Recognition of a DUF2019 domain by a designed minibinder

A surface that mixes carboxylates with hydrocarbon poses a chemical problem: a partner must cover the nonpolar groups without depriving the charged ones of water or a compensating interaction. The largely helical site considered here, on a DUF2019 domain-containing protein from Heyndrickxia, is such a surface, and its partner is an 89-residue minibinder. All structures and outcomes below are predictions from modelling, and none has been tested by experiment.

Target sequence: MDIQKYINEYIDSCILHGCATEEGNDKLINKSYKKIITNYNNLKRLDDIGLKALVKLLDHSNLSVQLWSASHLLSFNENLSKNKLEKLLLETGIVSLNAEITLEEWGNNQLRF

Starting binder: MPKKLSPKLIEKIAKVIVELLIKRALKNPELKEEYLELVKKGGKEAEEEVAKNFPSHPDYDIEIAEESEKEIGRLALKILKEEFKKRLQ

Backbone model:
């Protein structure tokens, strides 16, 4: 199943990116980022099926998965994405910071996904 | 054009940088010694080195104004020094 592979790799790469960012491992950050983008684009090409998969990830237990999926959904469901990002502002650390930056840059039309 | 950050965002960034460095220092004695040397050295170079730990999100191409980056580094180094006095001997 191609879609389940994309979902699993997206999740795994988001988790790895969060861990790598915590550790300051730039090589792993860049590697996981590329995998996130690859799998996001694969899900995006599946249109409604892929978008519904991303929406489910907003409720994933891992905060990095929540952050990435909310960010990628901004251009497809702005209200749902903003609501989730605003909830992430209540967290601490990198997730809260990146949620704030994402919301600010989106409001300034500076983001492209 | 480089983005000038609000004082509120600068403070949040500085605090996040410090929390990351402290977590790393607690897990890795070599990094702890590196960060202690930065705190001892102080000054512009140490501030710049600390500011490099800004945990940017790769999907946004934010070029931060030099003055904001300097203030992030200054504030982060100040906070890091206080945290080492409080948490790490």
């Amino acid at each position: 199943m191609d879609i389940q592979k994309y979902i699993n790799e997206y999740i795994d790469s988001c988790i790895l990116h969060g861990c790598a960012t915590e550790e300051g491992n730039d090589k792993l950050i860049n590697k996981s980022y590329k995998k996130i983008i690859t799998n996001y684009n694969n899900l995006k090409r599946l249109d409604d099926i892929g978008l519904k998969a991303l929406v489910k990830l907003l409720d994933h237990s891992n905060l990095s998965v929540q952050l990435w999926s909310a960010s990628h959904l901004l251009s497809f469901n702005e209200n749902l994405s903003k609501n989730k990002l605003e909830k992430l502002l209540l967290e601490t650390g990198i997730v809260s910071l990146n949620a704030e930056i994402t919301l600010e840059e989106w409001g300034n039309n500076q983001l492209r996904f | 054009m480089p983005k000038k950050l609000s004082p509120k965002l600068i403070e949040k960034i500085a605090k996040v940088i410090v929390e990351l460095l402290i977590k790393r220092a607690l897990k890795n004695p070599e990094l702890k010694e590196e960060y202690l040397e930065l705190v001892k050295k102080g000054g512009k170079e140490a501030e710049e080195e600390v500011a490099k730990n800004f945990p940017s999100h790769p999907d946004y191409d934010i070029e931060i104004a030099e003055e904001s980056e300097k203030e992030i580094g200054r504030l982060a180094l100040k906070i890091l020094k206080e945290e080492f006095k409080k948490r790490l001997q």

The binder meets the target through its first helix, a loop near its N terminus and a loop around positions 54 to 60. Each design makes one substitution in the parent sequence, meaning the best binder so far, and is compared with it. A substitution is carried forward only if it improves on that parent.

Design 1. In terms of predicted binding, L to D at position 20 is a large step backward from the parent sequence. In the first helix, L20 rests against the target's E22 and I94; with aspartate, the complex cannot be placed reliably. A carboxylate here would plausibly repel E22 while offering I94 little hydrocarbon.

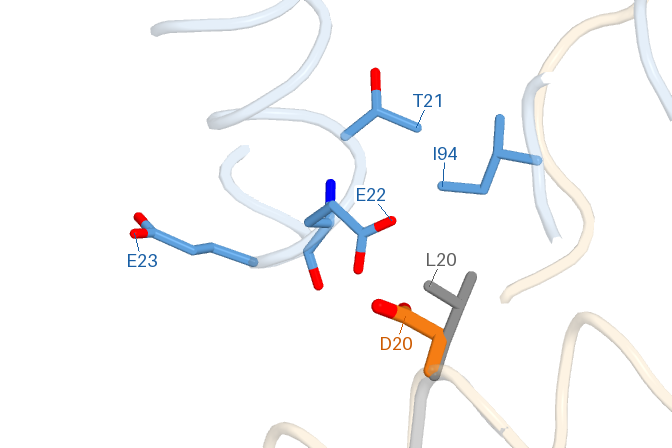
L to D at position 20, overlaid on the parent pose near target T21, E22, E23 and I94, with the old side chain gray, the new one orange and target residues blue. Here and below, any dashes link polar atoms that lie close in one sampled model; the discussion ignores those that don't recur across predictions.

Design 2. In this binder, K to E at position 23 reduces predicted binding. K23, about a helical turn beyond L20, forms a salt bridge with the target's E22. The variant's binding geometry is uncertain, but reversing the charge presumably turns that attraction into repulsion.

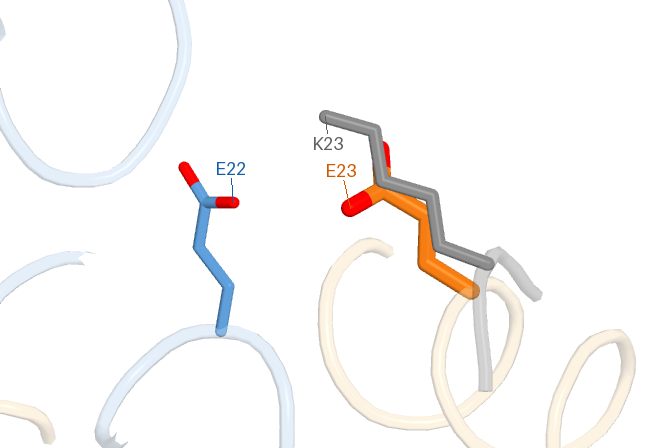
K to E at position 23, shown with target E22.

Design 3. For Y to I at position 60, the predicted consequence for complex formation is no real difference. The loop residue Y60 lies against the target's L111, and isoleucine keeps this contact while also meeting E105. Nearby, the binder's P58 gains target H17 and its P55 loses target L97. The aromatic ring appears dispensable, but with nothing gained overall, tyrosine stays.

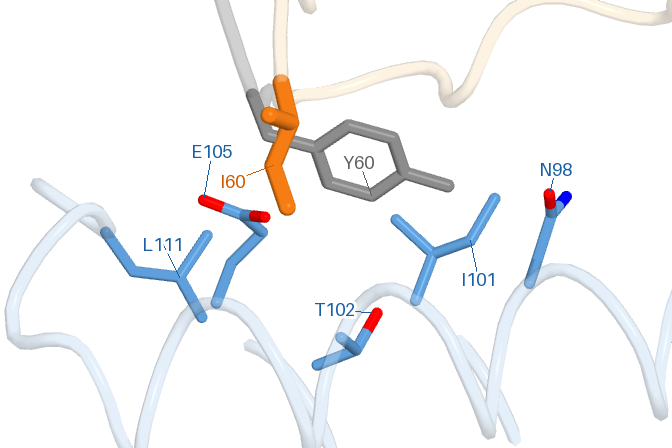
Y to I at position 60, with target N98, I101, T102, E105 and L111.

Design 4. The bottom line on P to M at position 55 is poorer predicted binding. P55, in the same loop, touches the target's nonpolar I94 and L97, whereas methionine leaves no dependable binding arrangement. Both residues are hydrophobic, so the difference may lie in proline's compact shape or its restraint of the backbone.

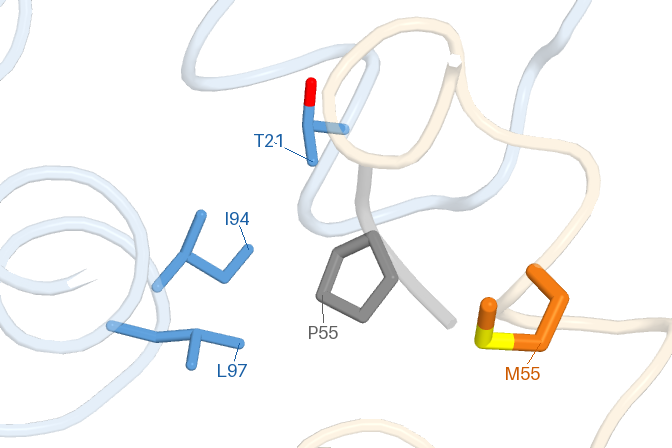
P to M at position 55, overlaid on the parent pose near target T21, I94 and L97.

Design 5. As a result of L to K at position 20, much of the predicted affinity toward the target is lost. Leucine's contacts with the target's E22 and I94 give way to a complex whose geometry is poorly defined. Lysine might be expected to pair with E22, yet it fares as badly as aspartate. The likely lesson is that a charge of either sign is costly beside the hydrocarbon of I94.

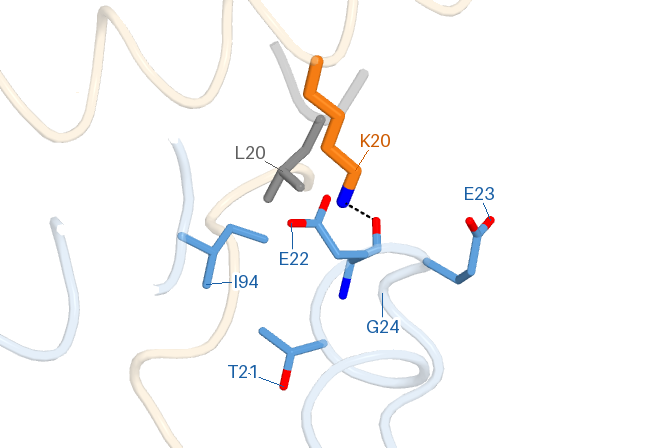
L to K at position 20, with target T21, E22, E23, G24 and I94.

Design 6. In terms of predicted binding, L to T at position 20 is neither a gain nor a loss, and leucine is retained. The shorter threonine only grazes the target's E22 and I94, against which leucine fits closely. Since a small, uncharged residue is tolerated, the earlier losses at this position probably reflect the added charge more than the missing leucine.

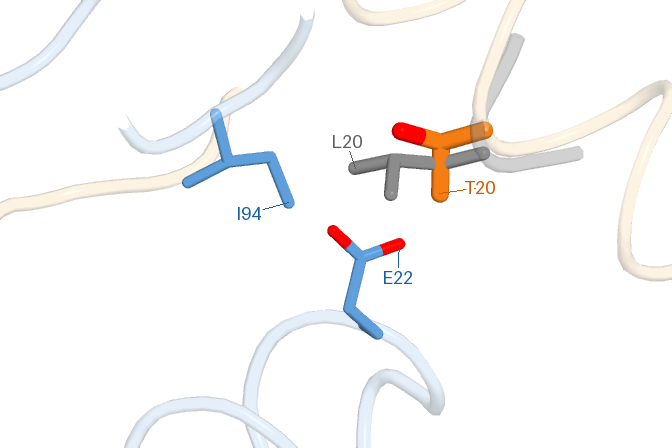
L to T at position 20, with target E22 and I94.

Design 7. In this binder, R to Q at position 24 sharply reduces predicted binding. From the first helix, R24 donates hydrogen bonds to the backbone of the target's T21 and E22 and lies along E23. With glutamine, no trustworthy complex emerges. An amide can also donate hydrogen bonds, but it lacks the reach and positive charge that seem to suit arginine to this acidic stretch.

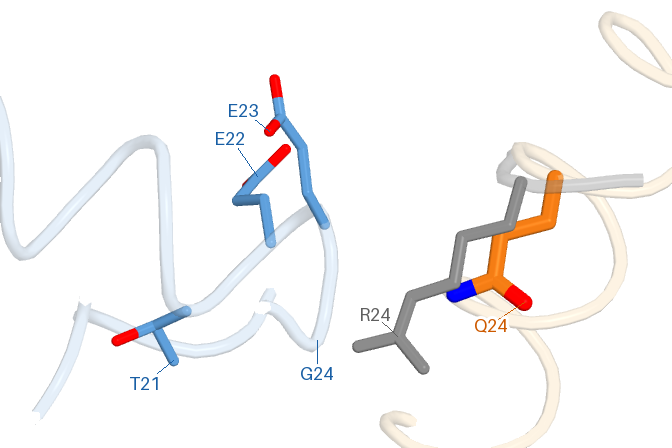
R to Q at position 24, with target T21, E22, E23 and G24.

Design 8. For K to R at position 3, the modelled complex forms about as well as before. K3, in the N-terminal loop, makes salt bridges with the target's E104 and E105, and arginine reproduces both. This pair of carboxylates appears to accept either cation, and the parent sequence keeps its lysine.

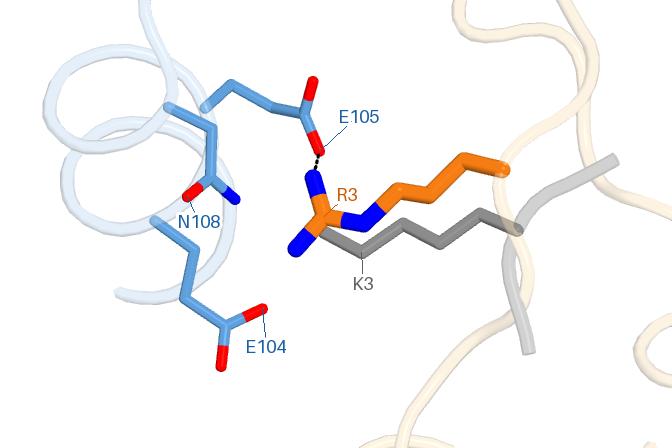
K to R at position 3, with target E104, E105 and N108.

Design 9. The bottom line on R to H at position 24 is poorer predicted binding. Histidine preserves the hydrogen bond to the backbone of the target's E22, but gives up arginine's bond to T21 and its contact with E23. Keeping part of the network may explain why the loss is milder than with glutamine, although a short and mostly neutral ring remains an incomplete replacement.

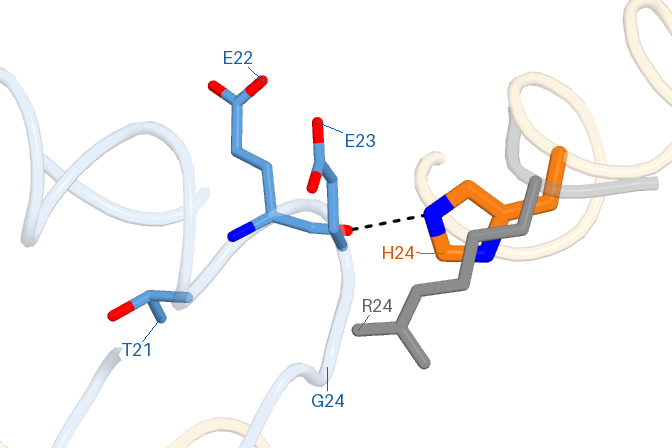
R to H at position 24, with target T21, E22, E23 and G24.

Design 10. As a result of H to F at position 57, predicted affinity toward the target is gained. In the loop, H57 contacts only the target's N98. Phenylalanine meets H17, L67 and W68 as well, and its backbone forms a hydrogen bond with N98. The binder's Y60 gains a hydrogen bond to target T102 and contact with F113, while its P58 leaves target W68. A nonpolar ring probably suits the leucine and tryptophan here better than a polar imidazole does. F57 enters the parent sequence.

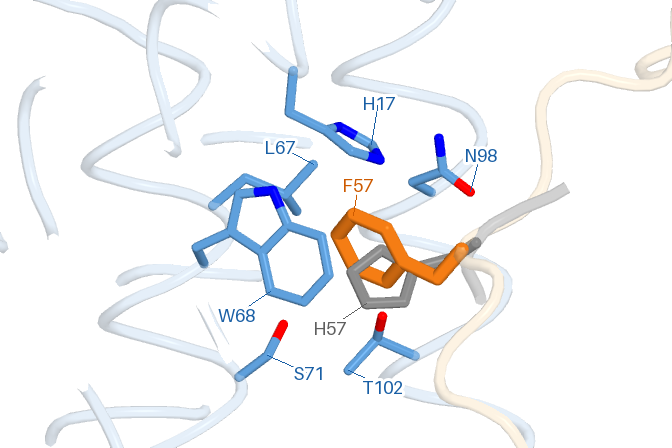
H to F at position 57, with target H17, L67, W68, S71, N98 and T102.

Design 11. In terms of predicted binding, I to T at position 13 is an improvement over the parent sequence. Both side chains rest on the target's L97 from the first helix, so the local contact does not explain the gain. The visible changes are in the loop: the binder's P58 moves onto target L67, W68 and N98, its P58 and D59 leave target Y33, and its Y60 leaves target I101. The smaller residue may let the binder settle differently. T13 is carried forward with F57.

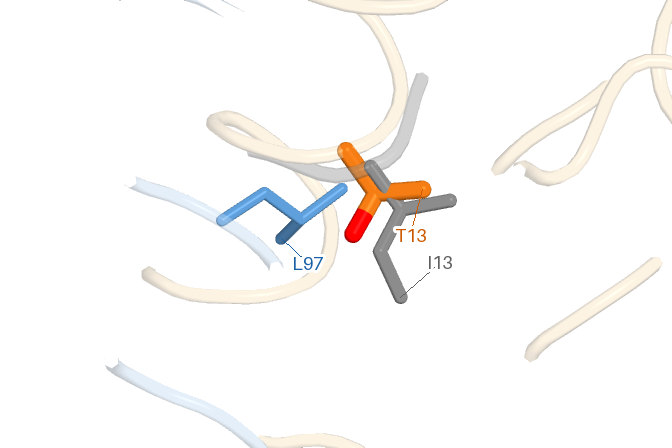
I to T at position 13, with target L97.

Design 12. In this binder, R to S at position 24 greatly reduces predicted binding. Arginine's hydrogen bonds to the backbone of the target's T21 and E22 disappear along with its contact with E23, and serine makes no lasting contact in their place. The hydroxyl is presumably too close to the binder's helix to span the gap. As with glutamine and histidine, polarity alone seems insufficient.

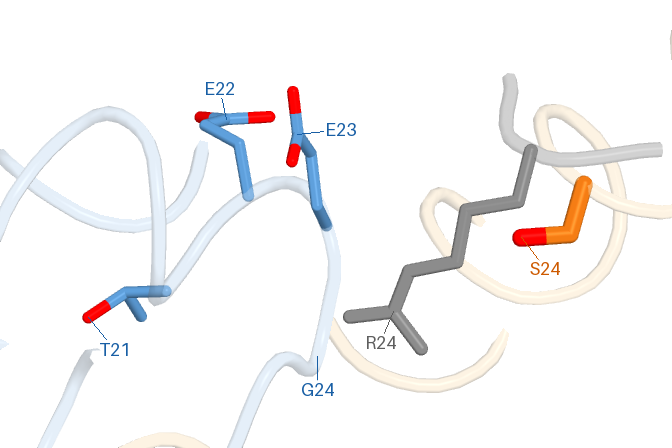
R to S at position 24, with target T21, E22, E23 and G24.

Design 13. For Y to H at position 60, no appreciable difference in complex formation is predicted. In the current parent, Y60 merely brushes the target's Y33. Histidine lies against Y33 and adds a hydrogen bond to target H17, yet is not adopted, because these contacts bring no net benefit. A hydrogen bond that simply replaces one to water often contributes little, which may be the case here.

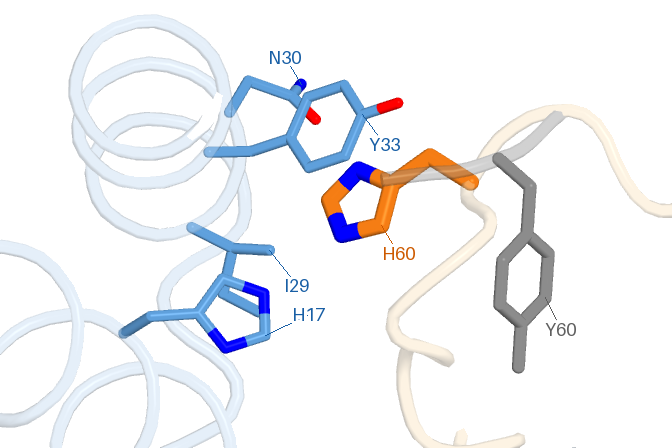
Y to H at position 60, with the parent overlaid on the new pose near target H17, I29, N30 and Y33.

Design 14. The bottom line on K to R at position 12 is poorer predicted binding. In the first helix, K12 forms a hydrogen bond with the target's S96 and a salt bridge with E100, while lying against S96 and L97. Arginine keeps both polar interactions but loses the close packing. Lysine's methylene chain thus seems to matter alongside its charge, so an exchange tolerated at position 3 carries a cost here.

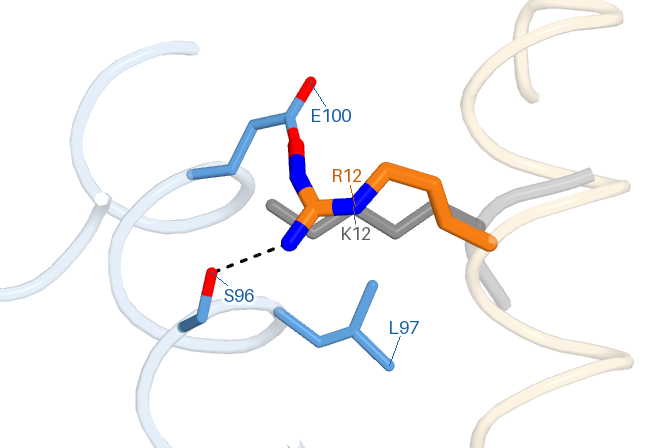
K to R at position 12, with target S96, L97 and E100.

Design 15. As a result of P to I at position 58, predicted affinity toward the target rises. Proline touches the target's L67, W68 and N98. Isoleucine keeps L67 and W68, extends to S71 and F113, and engages N98 through a backbone hydrogen bond. The branched side chain probably fills this largely nonpolar patch better, and it comes with a backbone NH that proline lacks. The gain survives a close approach between two like charges, the binder's D59 and the target's E105. I58 joins the parent sequence.

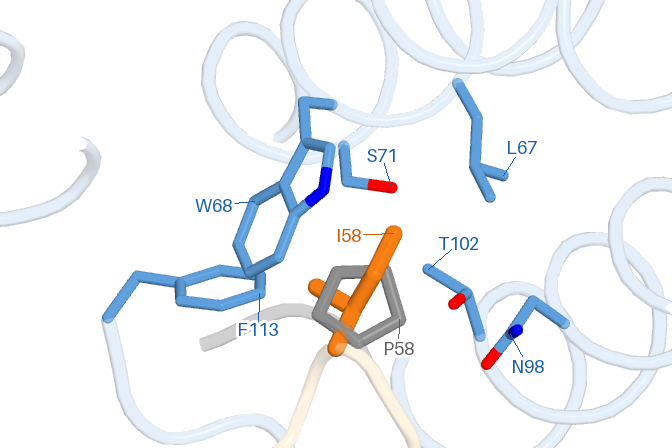
P to I at position 58, with target L67, W68, S71, N98, T102 and F113.

Design 16. In terms of predicted binding, P to L at position 55 is a step backward from the parent sequence. Proline rests on the target's I94, whereas leucine finds no persistent partner and the binder shifts. Its F57 loses packing against target N98 and I101, and its I58 loses target L67. New backbone hydrogen bonds from F57 and D59 to N98, and a contact between D59 and target W68, evidently do not compensate. Together with the methionine result, this suggests that proline holds the loop in a useful shape.

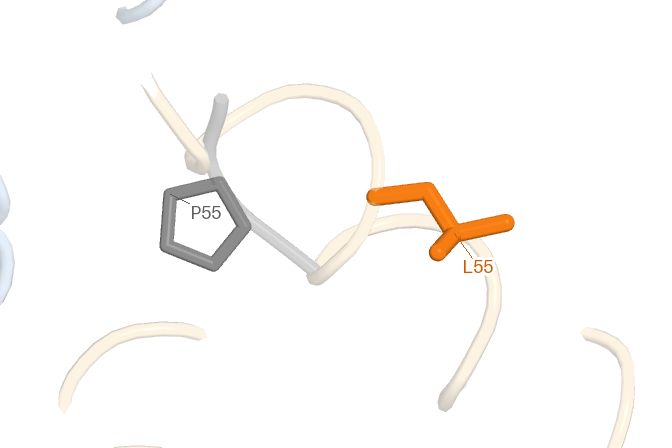
P to L at position 55, with the parent overlaid on the new pose and no target residue near enough to draw.

Design 17. In this binder, I to P at position 62 leaves predicted binding essentially unaltered. The loop residue I62 touches the target's E105, and proline loses that contact as the binder changes position. Its K3 gives up the salt bridges to target E104 and E105, while its S6 forms a hydrogen bond with E104, L9 meets E104, and F54 meets target I101. These exchanges appear to cancel, and isoleucine remains.

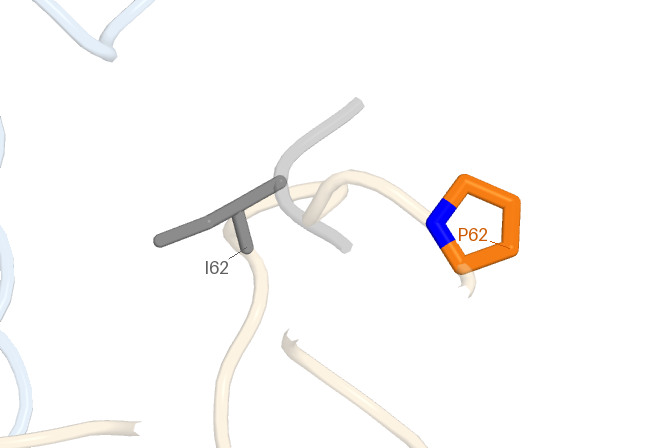
I to P at position 62, with the parent overlaid on the new pose and no target residue near enough to draw.

Design 18. For K to R at position 12, now in a parent containing I58, the predicted consequence for complex formation is a loss. Arginine again keeps the hydrogen bond to the target's S96 and the salt bridge to E100 while giving up lysine's packing on S96 and L97. Further along the helix, the binder's R24 also loses its hydrogen bond to the backbone of target T21. The recurrence supports the view that lysine fits this position by shape as well as charge.

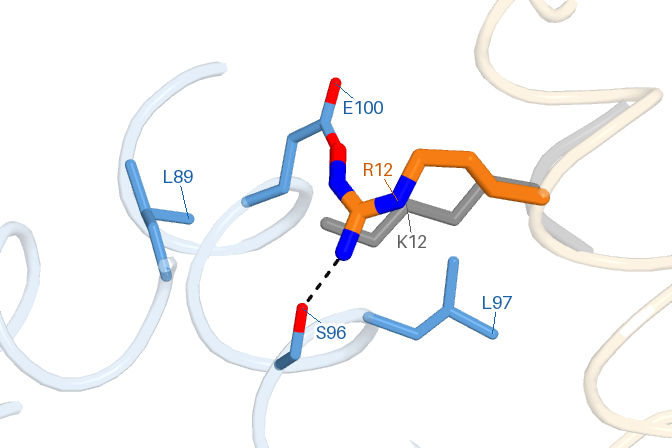
K to R at position 12, with target L89, S96, L97 and E100.

The best binder overall is design 15, which combines H to F at position 57, I to T at position 13 and P to I at position 58. It is predicted to bind far better than the starting sequence, and its interface is modelled with confidence.

Final binder: MPKKLSPKLIEKTAKVIVELLIKRALKNPELKEEYLELVKKGGKEAEEEVAKNFPSFIDYDIEIAEESEKEIGRLALKILKEEFKKRLQ

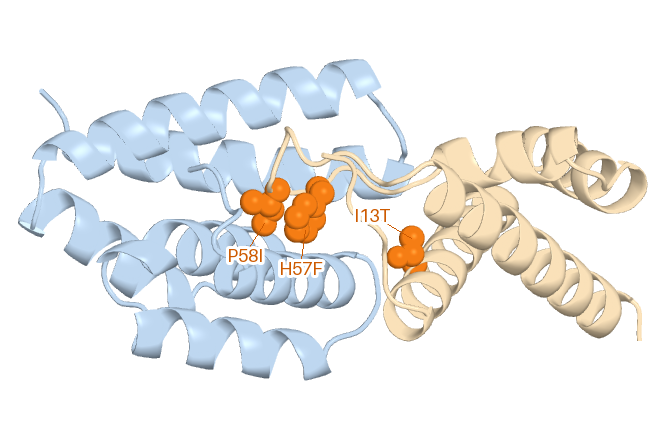
The whole final complex, with the target pale blue, the binder pale orange and the side chains that differ from the start as orange spheres.

The predictions favor a binder that covers the target's hydrocarbon while placing cations at its acidic groups. Along the first helix, V16 and L20 cover the region around target I94, and position 20 should be uncharged, with leucine or threonine acceptable. Threonine is preferred to isoleucine at position 13, against target L97, for reasons that remain unclear. Lysine is favored at position 12, where it both pairs with target E100 and packs on L97, and at position 23, opposite target E22. Position 24 calls for arginine, which reaches the backbone of target T21 and E22.

In the loop, the models favor proline at position 55, a nonpolar aromatic ring at 57, which ends up against target N98 and I101, and a branched hydrophobic residue at 58, against target L67, W68 and F113. Positions 3, 60 and 62 tolerate the alternatives examined. The changes to avoid are a charge at position 20, an acid at 23, a shorter side chain at 24, arginine at 12, and a larger, flexible residue in place of proline at 55.